# Substitutions in a nanobody against yeast nicotinamidase

Target, nicotinamidase from Saccharomycetales: MTKKALVVVDLQEDFLEPTGSLKIKRSKEIISQIIDILHEKTFDLYIATLDWHPANHTSFASQHGVEPFTELEFHHPETGEAKKQFVWPDHCIQNTHGSRLAPSFAEAFDKLPTNKKSIIKKGYLQDREYYSCFQDTWGIHHTEIEGLLKDNQIKEVTFVGLAYDYCVLNSAIDCAHQKFKTFVVKSLCRSVSEENDERTTTMYKKNGVTVVDSILEVL

Starting nanobody (VHH), numbered sequentially along the chain: EVQLLESGGGEVQPGGSLRLSCAASGFAVSEKAMSWYRQAPGKQREWVSTIFPDGTTYYAESVKGRFTISRDNAKNTLYLQMSSLRAEDTAVYYCAAVESYKIGGVWFTRVGSAYWGQGTLVTVKP

Predicted structure:
Amino acid sequence: MTKKALVVVDLQEDFLEPTGSLKIKRSKEIISQIIDILHEKTFDLYIATLDWHPANHTSFASQHGVEPFTELEFHHPETGEAKKQFVWPDHCIQNTHGSRLAPSFAEAFDKLPTNKKSIIKKGYLQDREYYSCFQDTWGIHHTEIEGLLKDNQIKEVTFVGLAYDYCVLNSAIDCAHQKFKTFVVKSLCRSVSEENDERTTTMYKKNGVTVVDSILEVL
Amino acid sequence: EVQLLESGGGEVQPGGSLRLSCAASGFAVSEKAMSWYRQAPGKQREWVSTIFPDGTTYYAESVKGRFTISRDNAKNTLYLQMSSLRAEDTAVYYCAAVESYKIGGVWFTRVGSAYWGQGTLVTVKP
Repeated sequence: MTKKALVVVDLQEDFLEPTGSLKIKRSKEIISQIIDILHEKTFDLYIATLDWHPANHTSFASQHGVEPFTELEFHHPETGEAKKQFVWPDHCIQNTHGSRLAPSFAEAFDKLPTNKKSIIKKGYLQDREYYSCFQDTWGIHHTEIEGLLKDNQIKEVTFVGLAYDYCVLNSAIDCAHQKFKTFVVKSLCRSVSEENDERTTTMYKKNGVTVVDSILEVL
Repeated sequence: EVQLLESGGGEVQPGGSLRLSCAASGFAVSEKAMSWYRQAPGKQREWVSTIFPDGTTYYAESVKGRFTISRDNAKNTLYLQMSSLRAEDTAVYYCAAVESYKIGGVWFTRVGSAYWGQGTLVTVKP
């Protein structure tokens, strides 16, 4: 019997219209559809991920004295390797309104059986970006999600949420690299930069992630 | 006006040594992240080594143990001491300088803000 997990990525106030500090266009549109999936209770495990940053997190433009959406080179602390990464508006600061799950989703998620759900926080180490719910961008620190999936004998993982071109992308790629059969439901994601979606979808496919249009394709 | 002038390139036998120099003007070498890059014919430019303002050094895996980056602040000059040279080290070597800063133990540089030298050719004879 193939066991399946649903991972709902970063469905948080700061990513939502109209007032989120890093709001994503049309982000509210996916909430009710994701809640409907939770109500069907067709998955063996439900995971909600949280961007969960300290107030001085290195991903914030405010910490660098630059405008939001500026690209910087971050240098690996051990090897000196440089990676280009954007810095963002302050967002999802721990224990603030912006870090909360969307209220209607949080209510539905809370009603799931305790042994069938989990919250995975990411981005809580001040000096590094995570995008992925599996690991930081350097691969130095790993979250508990891989162990959680393995302990529940999960073979197939489906990703939905925010953003298609960042946290969903990096999480799904890392998931596929860990040898899980990995799906992304594009219609249940929204992008920071929709204009790049074709390129983003190509990246999913090149990394062993299957992009589908409907949740029905993964049931 | 920032300038970087590399010198010390040339032909060398396998196993030989060369010392590259990069004379800087318009800024102090101790104030910027100073790097060596190289570009072999038909290949993309690749990073070789960096020394940061606090003196911390890093090396690409391909040169670790064979190359040593250093600087002389009084002469305002960056060096790359190359030893145990191999054919695959043949390339044009470039000096680069970029504004850098450190936050939370992590070094940062701004994209597109590097100053580059003209390059010096190193040829390791087969």

All structures and binding effects described here come from computation, with no laboratory measurement.

## W107A

Q: In the nanobody's CDR3, W107 lies against target H75, and their backbones are hydrogen-bonded. What does W107A do?

A: Predicted binding is weaker than for the starting design, which remains the running best. The model cannot place this mutant reliably, so its contacts are unknown. Alanine can still form a backbone hydrogen bond, which suggests that the large ring matters in its own right.

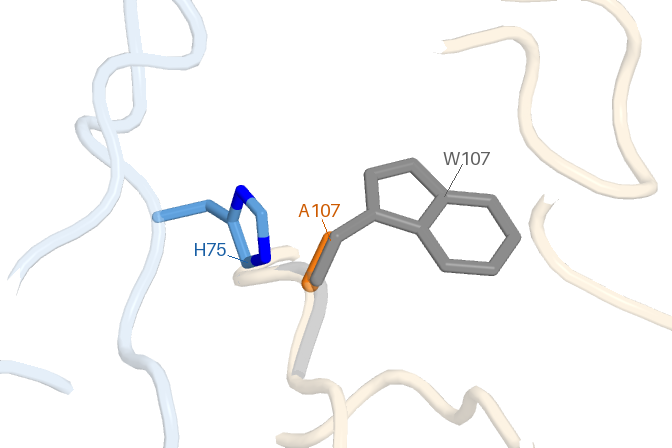
W107A beside target H75, with the old side chain in gray, the new one in orange and the target in blue. Throughout, dashed lines are the polar contacts of just the one model drawn; some don't hold up in repeat predictions, and the text doesn't count them.

## Y101R

Q: Y101, also in CDR3, rests on target H64 and hydrogen-bonds to it. How does Y101R fare?

A: The substitution is expected to reduce affinity, and no dependable pose emerges. Arginine can donate hydrogen bonds, but a flexible, charged chain is probably a poorer partner for histidine than an aromatic ring.

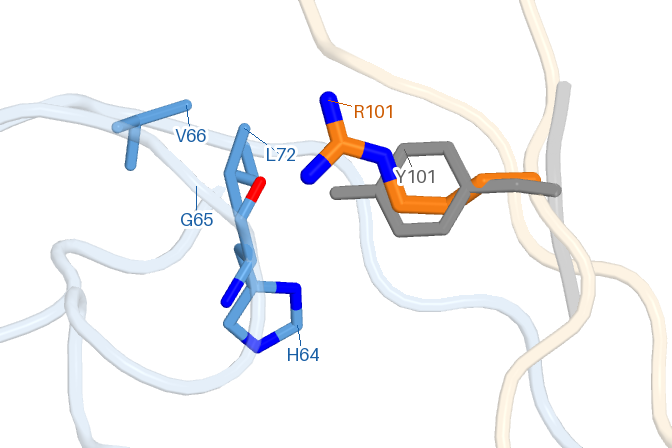
Y101R laid onto the starting design's pose, with target H64, G65, V66 and L72.

## V111K

Q: CDR3 residue V111 sits among the target's strand residues E71, L72, E73 and K84. What follows from V111K?

A: The mutant is less likely to bind, by the model, and its position on the target is uncertain. Although the glutamates could attract a lysine, the substitution may sacrifice compact nonpolar packing and bring a like charge near target K84.

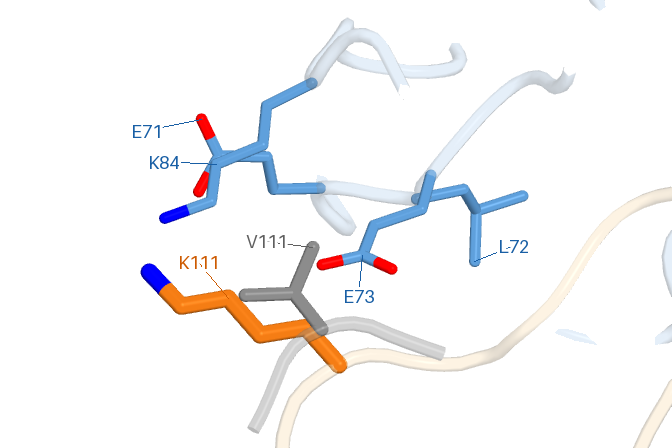
V111K among target E71, L72, E73 and K84.

## T109I

Q: T109 in CDR3 pairs its backbone with target E73, makes further hydrogen bonds to E73 and H75, and leans on H75. What is the effect of T109I?

A: It is predicted to be harmful, and the new contacts cannot be assigned. Isoleucine keeps threonine's branched shape but is larger and has no hydroxyl, so lost hydrogen bonding or crowding could be responsible.

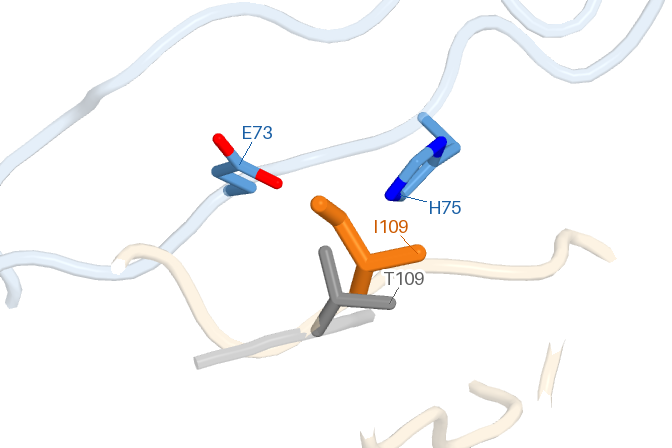
T109I overlaid on the starting design's pose, next to target E73 and H75.

## R110S

Q: R110 in CDR3 only grazes target V66 and L72. Does R110S make a difference?

A: Predicted binding is weaker, with no trustworthy model of the complex. Arginine's faint contacts do not explain this, though the position might influence the shape of the loop.

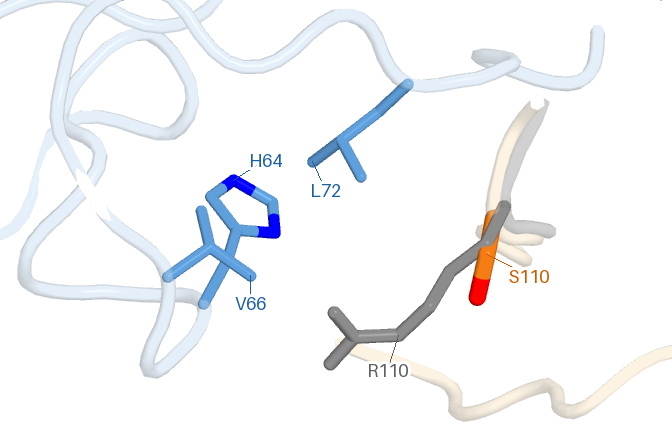
R110S near target H64, V66 and L72.

## I103S

Q: The nanobody's I103, in CDR3, presses against target H64. What happens with I103S?

A: This substitution is predicted to diminish binding, and the mutant's placement is unresolved. Small, polar serine probably cannot cover the histidine as isoleucine's hydrocarbon side chain does.

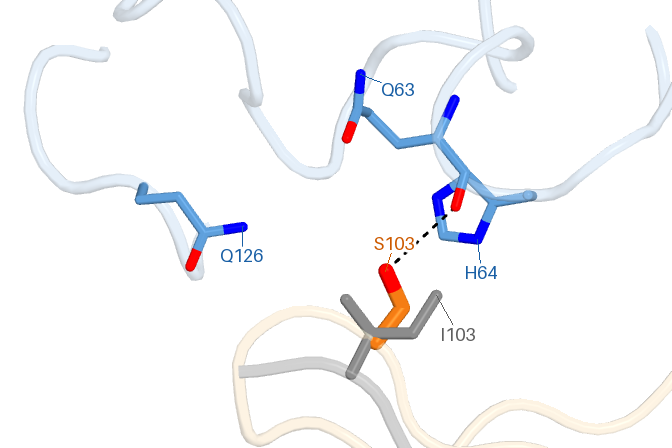
I103S with target Q63, H64 and Q126.

## V106N

Q: V106 in CDR3 touches D127 in a target loop. How does the model respond to V106N?

A: It rates the mutant less likely to bind and settles on no clear pose. Asparagine could in principle hydrogen-bond to aspartate, but that requires suitable geometry and the shedding of bound water. Valine's nonpolar surface may simply fit better here.

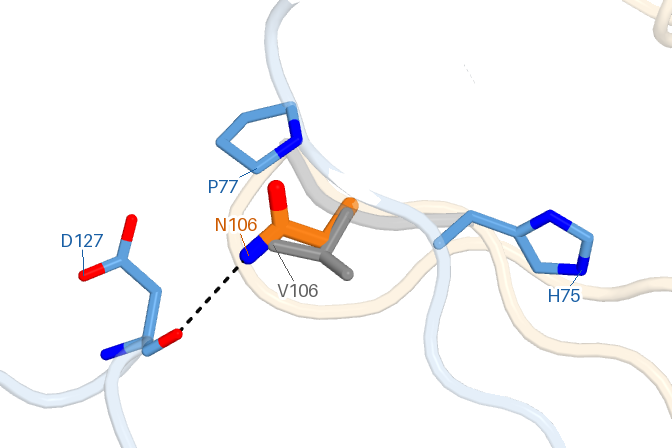
V106N alongside target H75, P77 and D127.

## F108K

Q: The ring of CDR3 residue F108 nestles against target H64 and F74. What comes of F108K?

A: Predicted binding is far weaker, and no reliable contacts can be read. A likely reason is that lysine puts a charge against the target's rings, where a nonpolar side chain is much easier to bury.

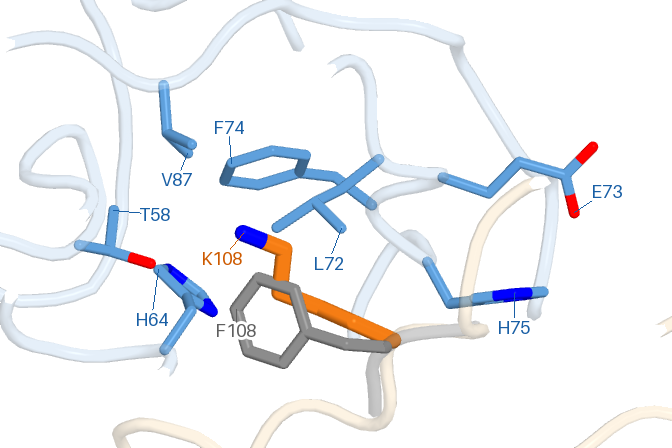
F108K laid onto the starting design's pose, with target T58, H64, L72, E73, F74, H75 and V87.

## Y58K

Q: In CDR2, Y58 hydrogen-bonds to the backbone of target P77 and lies along E78, T79 and G80 in the same loop. How does Y58K compare?

A: It is expected to reduce affinity sharply, and the bound arrangement is left in doubt. Tyrosine offers a flat surface tipped with a hydroxyl. Any attraction between lysine and target E78 seems unable to replace that combination.

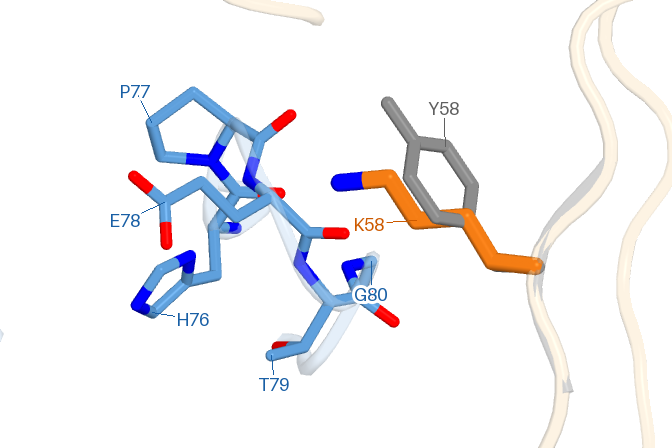
Y58K overlaid on the starting design's pose, beside target H76, P77, E78, T79 and G80.

## R110W

Q: The running best still has R110, in marginal contact with target V66 and L72. What does the bulky substitution R110W bring?

A: It is predicted to be harmful, and the model gives no firm placement. The contacts again offer little explanation. Since small serine and large tryptophan both fall behind arginine, size alone is unlikely to be the issue.

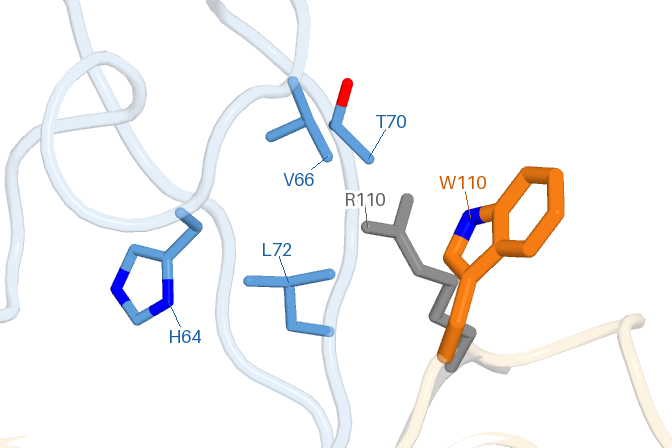
R110W near target H64, V66, T70 and L72.

## F108H

Q: Nanobody F108 contacts target H64 and F74. What happens when F108H exchanges its ring for an imidazole?

A: The mutant is much less likely to bind, by the model, and its interface is undetermined. Histidine is aromatic but polar. Together with F108K, this suggests that the position depends on hydrophobic character and that a ring alone is insufficient.

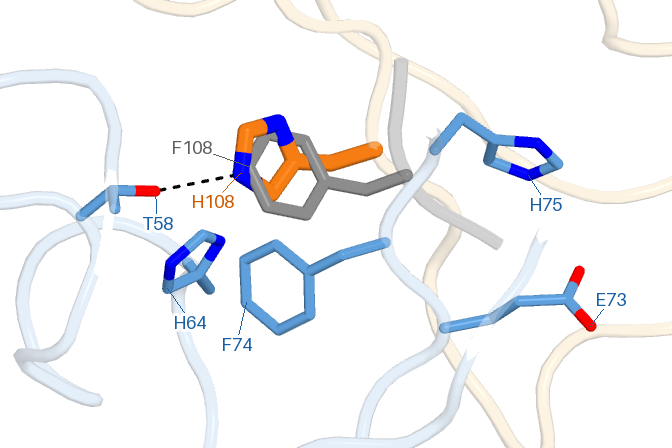
F108H with target T58, H64, E73, F74 and H75.

## Y101L

Q: Nanobody Y101 meets target H64 through both packing and a hydrogen bond. Where does Y101L lead?

A: It is predicted to diminish binding and yields no credible pose. Leucine offers nonpolar bulk but neither a flat ring nor a hydrogen-bonding group, and H64 may favor having both. The starting design is still the running best.

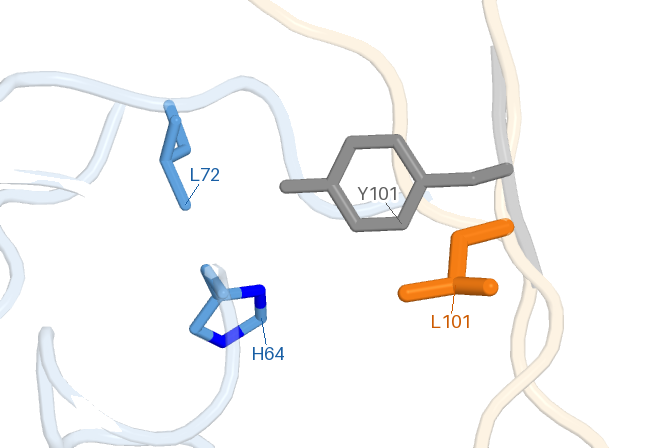
Y101L beside target H64 and L72.

## R110P

Q: Nanobody R110 skims target V66 and L72, between the more closely engaged T109 and V111. What is the result of R110P?

A: The substitution is expected to enhance affinity, and this mutant becomes the running best. P110 only brushes target L72, and nanobody V111 loses its packing against target E73, so the contacts do not account for the gain. Proline restricts the backbone and may hold CDR3 in a shape suited to the target strand, which serine and tryptophan would not do.

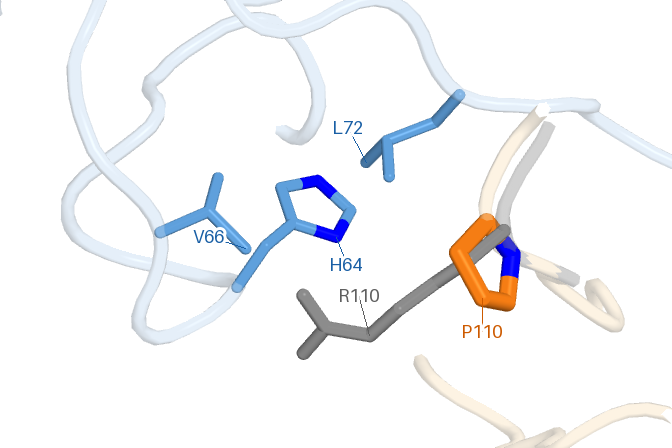
R110P near target H64, V66 and L72.

## Y101H

Q: With R110P in place, nanobody Y101 still lies against target H64 and hydrogen-bonds to it. What does Y101H change?

A: Predicted binding is far stronger, and Y101H is carried forward. H101 keeps both kinds of contact with H64, while nanobody I103 gains packing against target T58, Q63 and H64. Unlike arginine or leucine, histidine retains an aromatic ring that can hydrogen-bond, and its smaller size relative to tyrosine may let the loop settle closer.

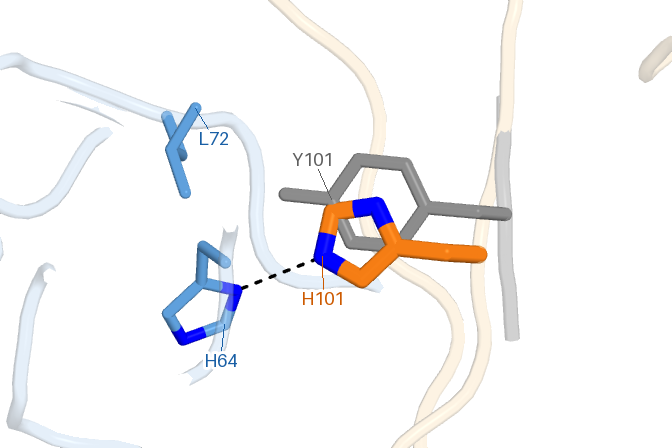
Y101H beside target H64 and L72.

## F108I

Q: In the running best, now R110P+Y101H, F108 sits against target H64 and F74. How does F108I turn out?

A: It is predicted to be helpful and joins the running best. I108 touches H64 and F74 and also reaches target L72, while nanobody V106 gains contact with F74. In exchange, nanobody I103 loses contact with target Q63, and T109 loses a hydrogen bond to target E73, though their backbones stay paired. Isoleucine preserves the hydrophobic character that lysine and histidine lack, and its branched shape probably fits the site more snugly than phenylalanine.

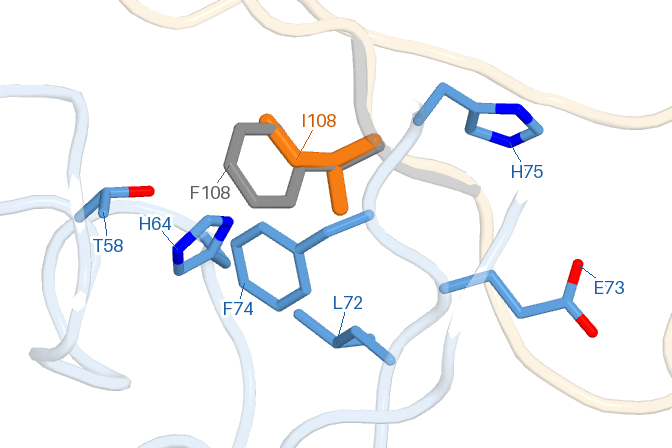
F108I among target T58, H64, L72, E73, F74 and H75.

## F52L

Q: F52 in CDR2 leans on target H75. What happens when F52L is added to the running best?

A: The substitution is predicted to diminish binding greatly, so F52 stays. The mutant's contacts are too uncertain to describe. Leucine is also hydrophobic, so the loss suggests that H75 needs the reach or flat face of the phenyl ring.

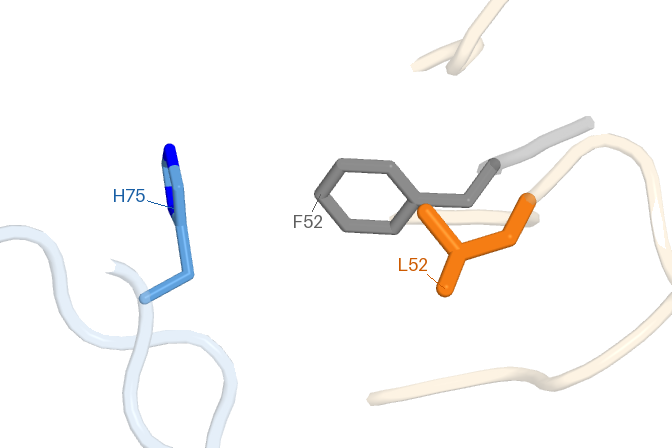
F52L next to target H75.

## Y101H+F108I+R110P

The best design overall carries Y101H+F108I+R110P. Its predicted binding is far stronger than that of the starting design, and its interface is modelled with confidence.

Its sequence: EVQLLESGGGEVQPGGSLRLSCAASGFAVSEKAMSWYRQAPGKQREWVSTIFPDGTTYYAESVKGRFTISRDNAKNTLYLQMSSLRAEDTAVYYCAAVESHKIGGVWITPVGSAYWGQGTLVTVKP

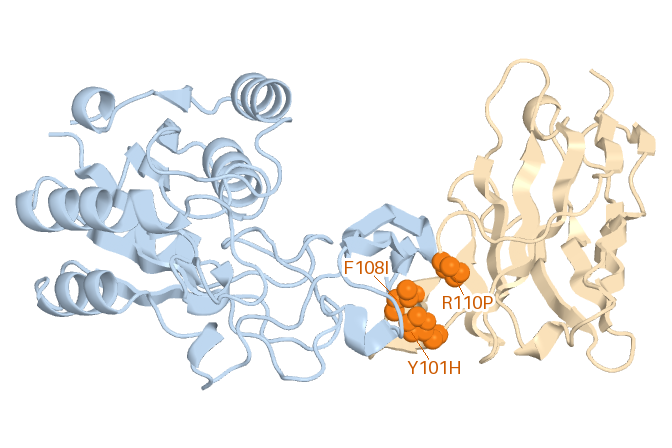
The whole complex, with the target in pale blue, the nanobody in pale orange and the side chains of Y101H+F108I+R110P as orange spheres.

## What the target wants from a binder

The predictions favor a CDR3 that runs along the target strand from E71 to H75, with the backbones of nanobody W107 and T109 bonded to target H75 and E73, respectively. Around H75, they favor aromatic rings at nanobody positions 52 and 107 and threonine's hydroxyl at 109.

Around target H64 and F74, the preferred nanobody residues are a compact, hydrogen-bonding ring at 101 and branched nonpolar side chains at 103, 106 and 108. Valine at 111 covers target E71, L72 and K84. Proline does best of the residues tried at 110, probably by shaping the loop.

The target loop from P77 to G80 favors the ring and hydroxyl of nanobody Y58. In the final model, framework W47 also lies against target G80 and E81, and the backbone of nanobody G105 hydrogen-bonds to target D127, although no mutant tests either position.

The predictions argue most strongly against lysine or histidine at 108, lysine at 58 and leucine at 52. They also disfavor arginine or leucine at 101, small polar residues at 103 and 106, alanine at 107, isoleucine at 109, serine or tryptophan at 110, and lysine at 111. Even beside the target's acidic residues, the model prefers close packing to the positive charges tried there.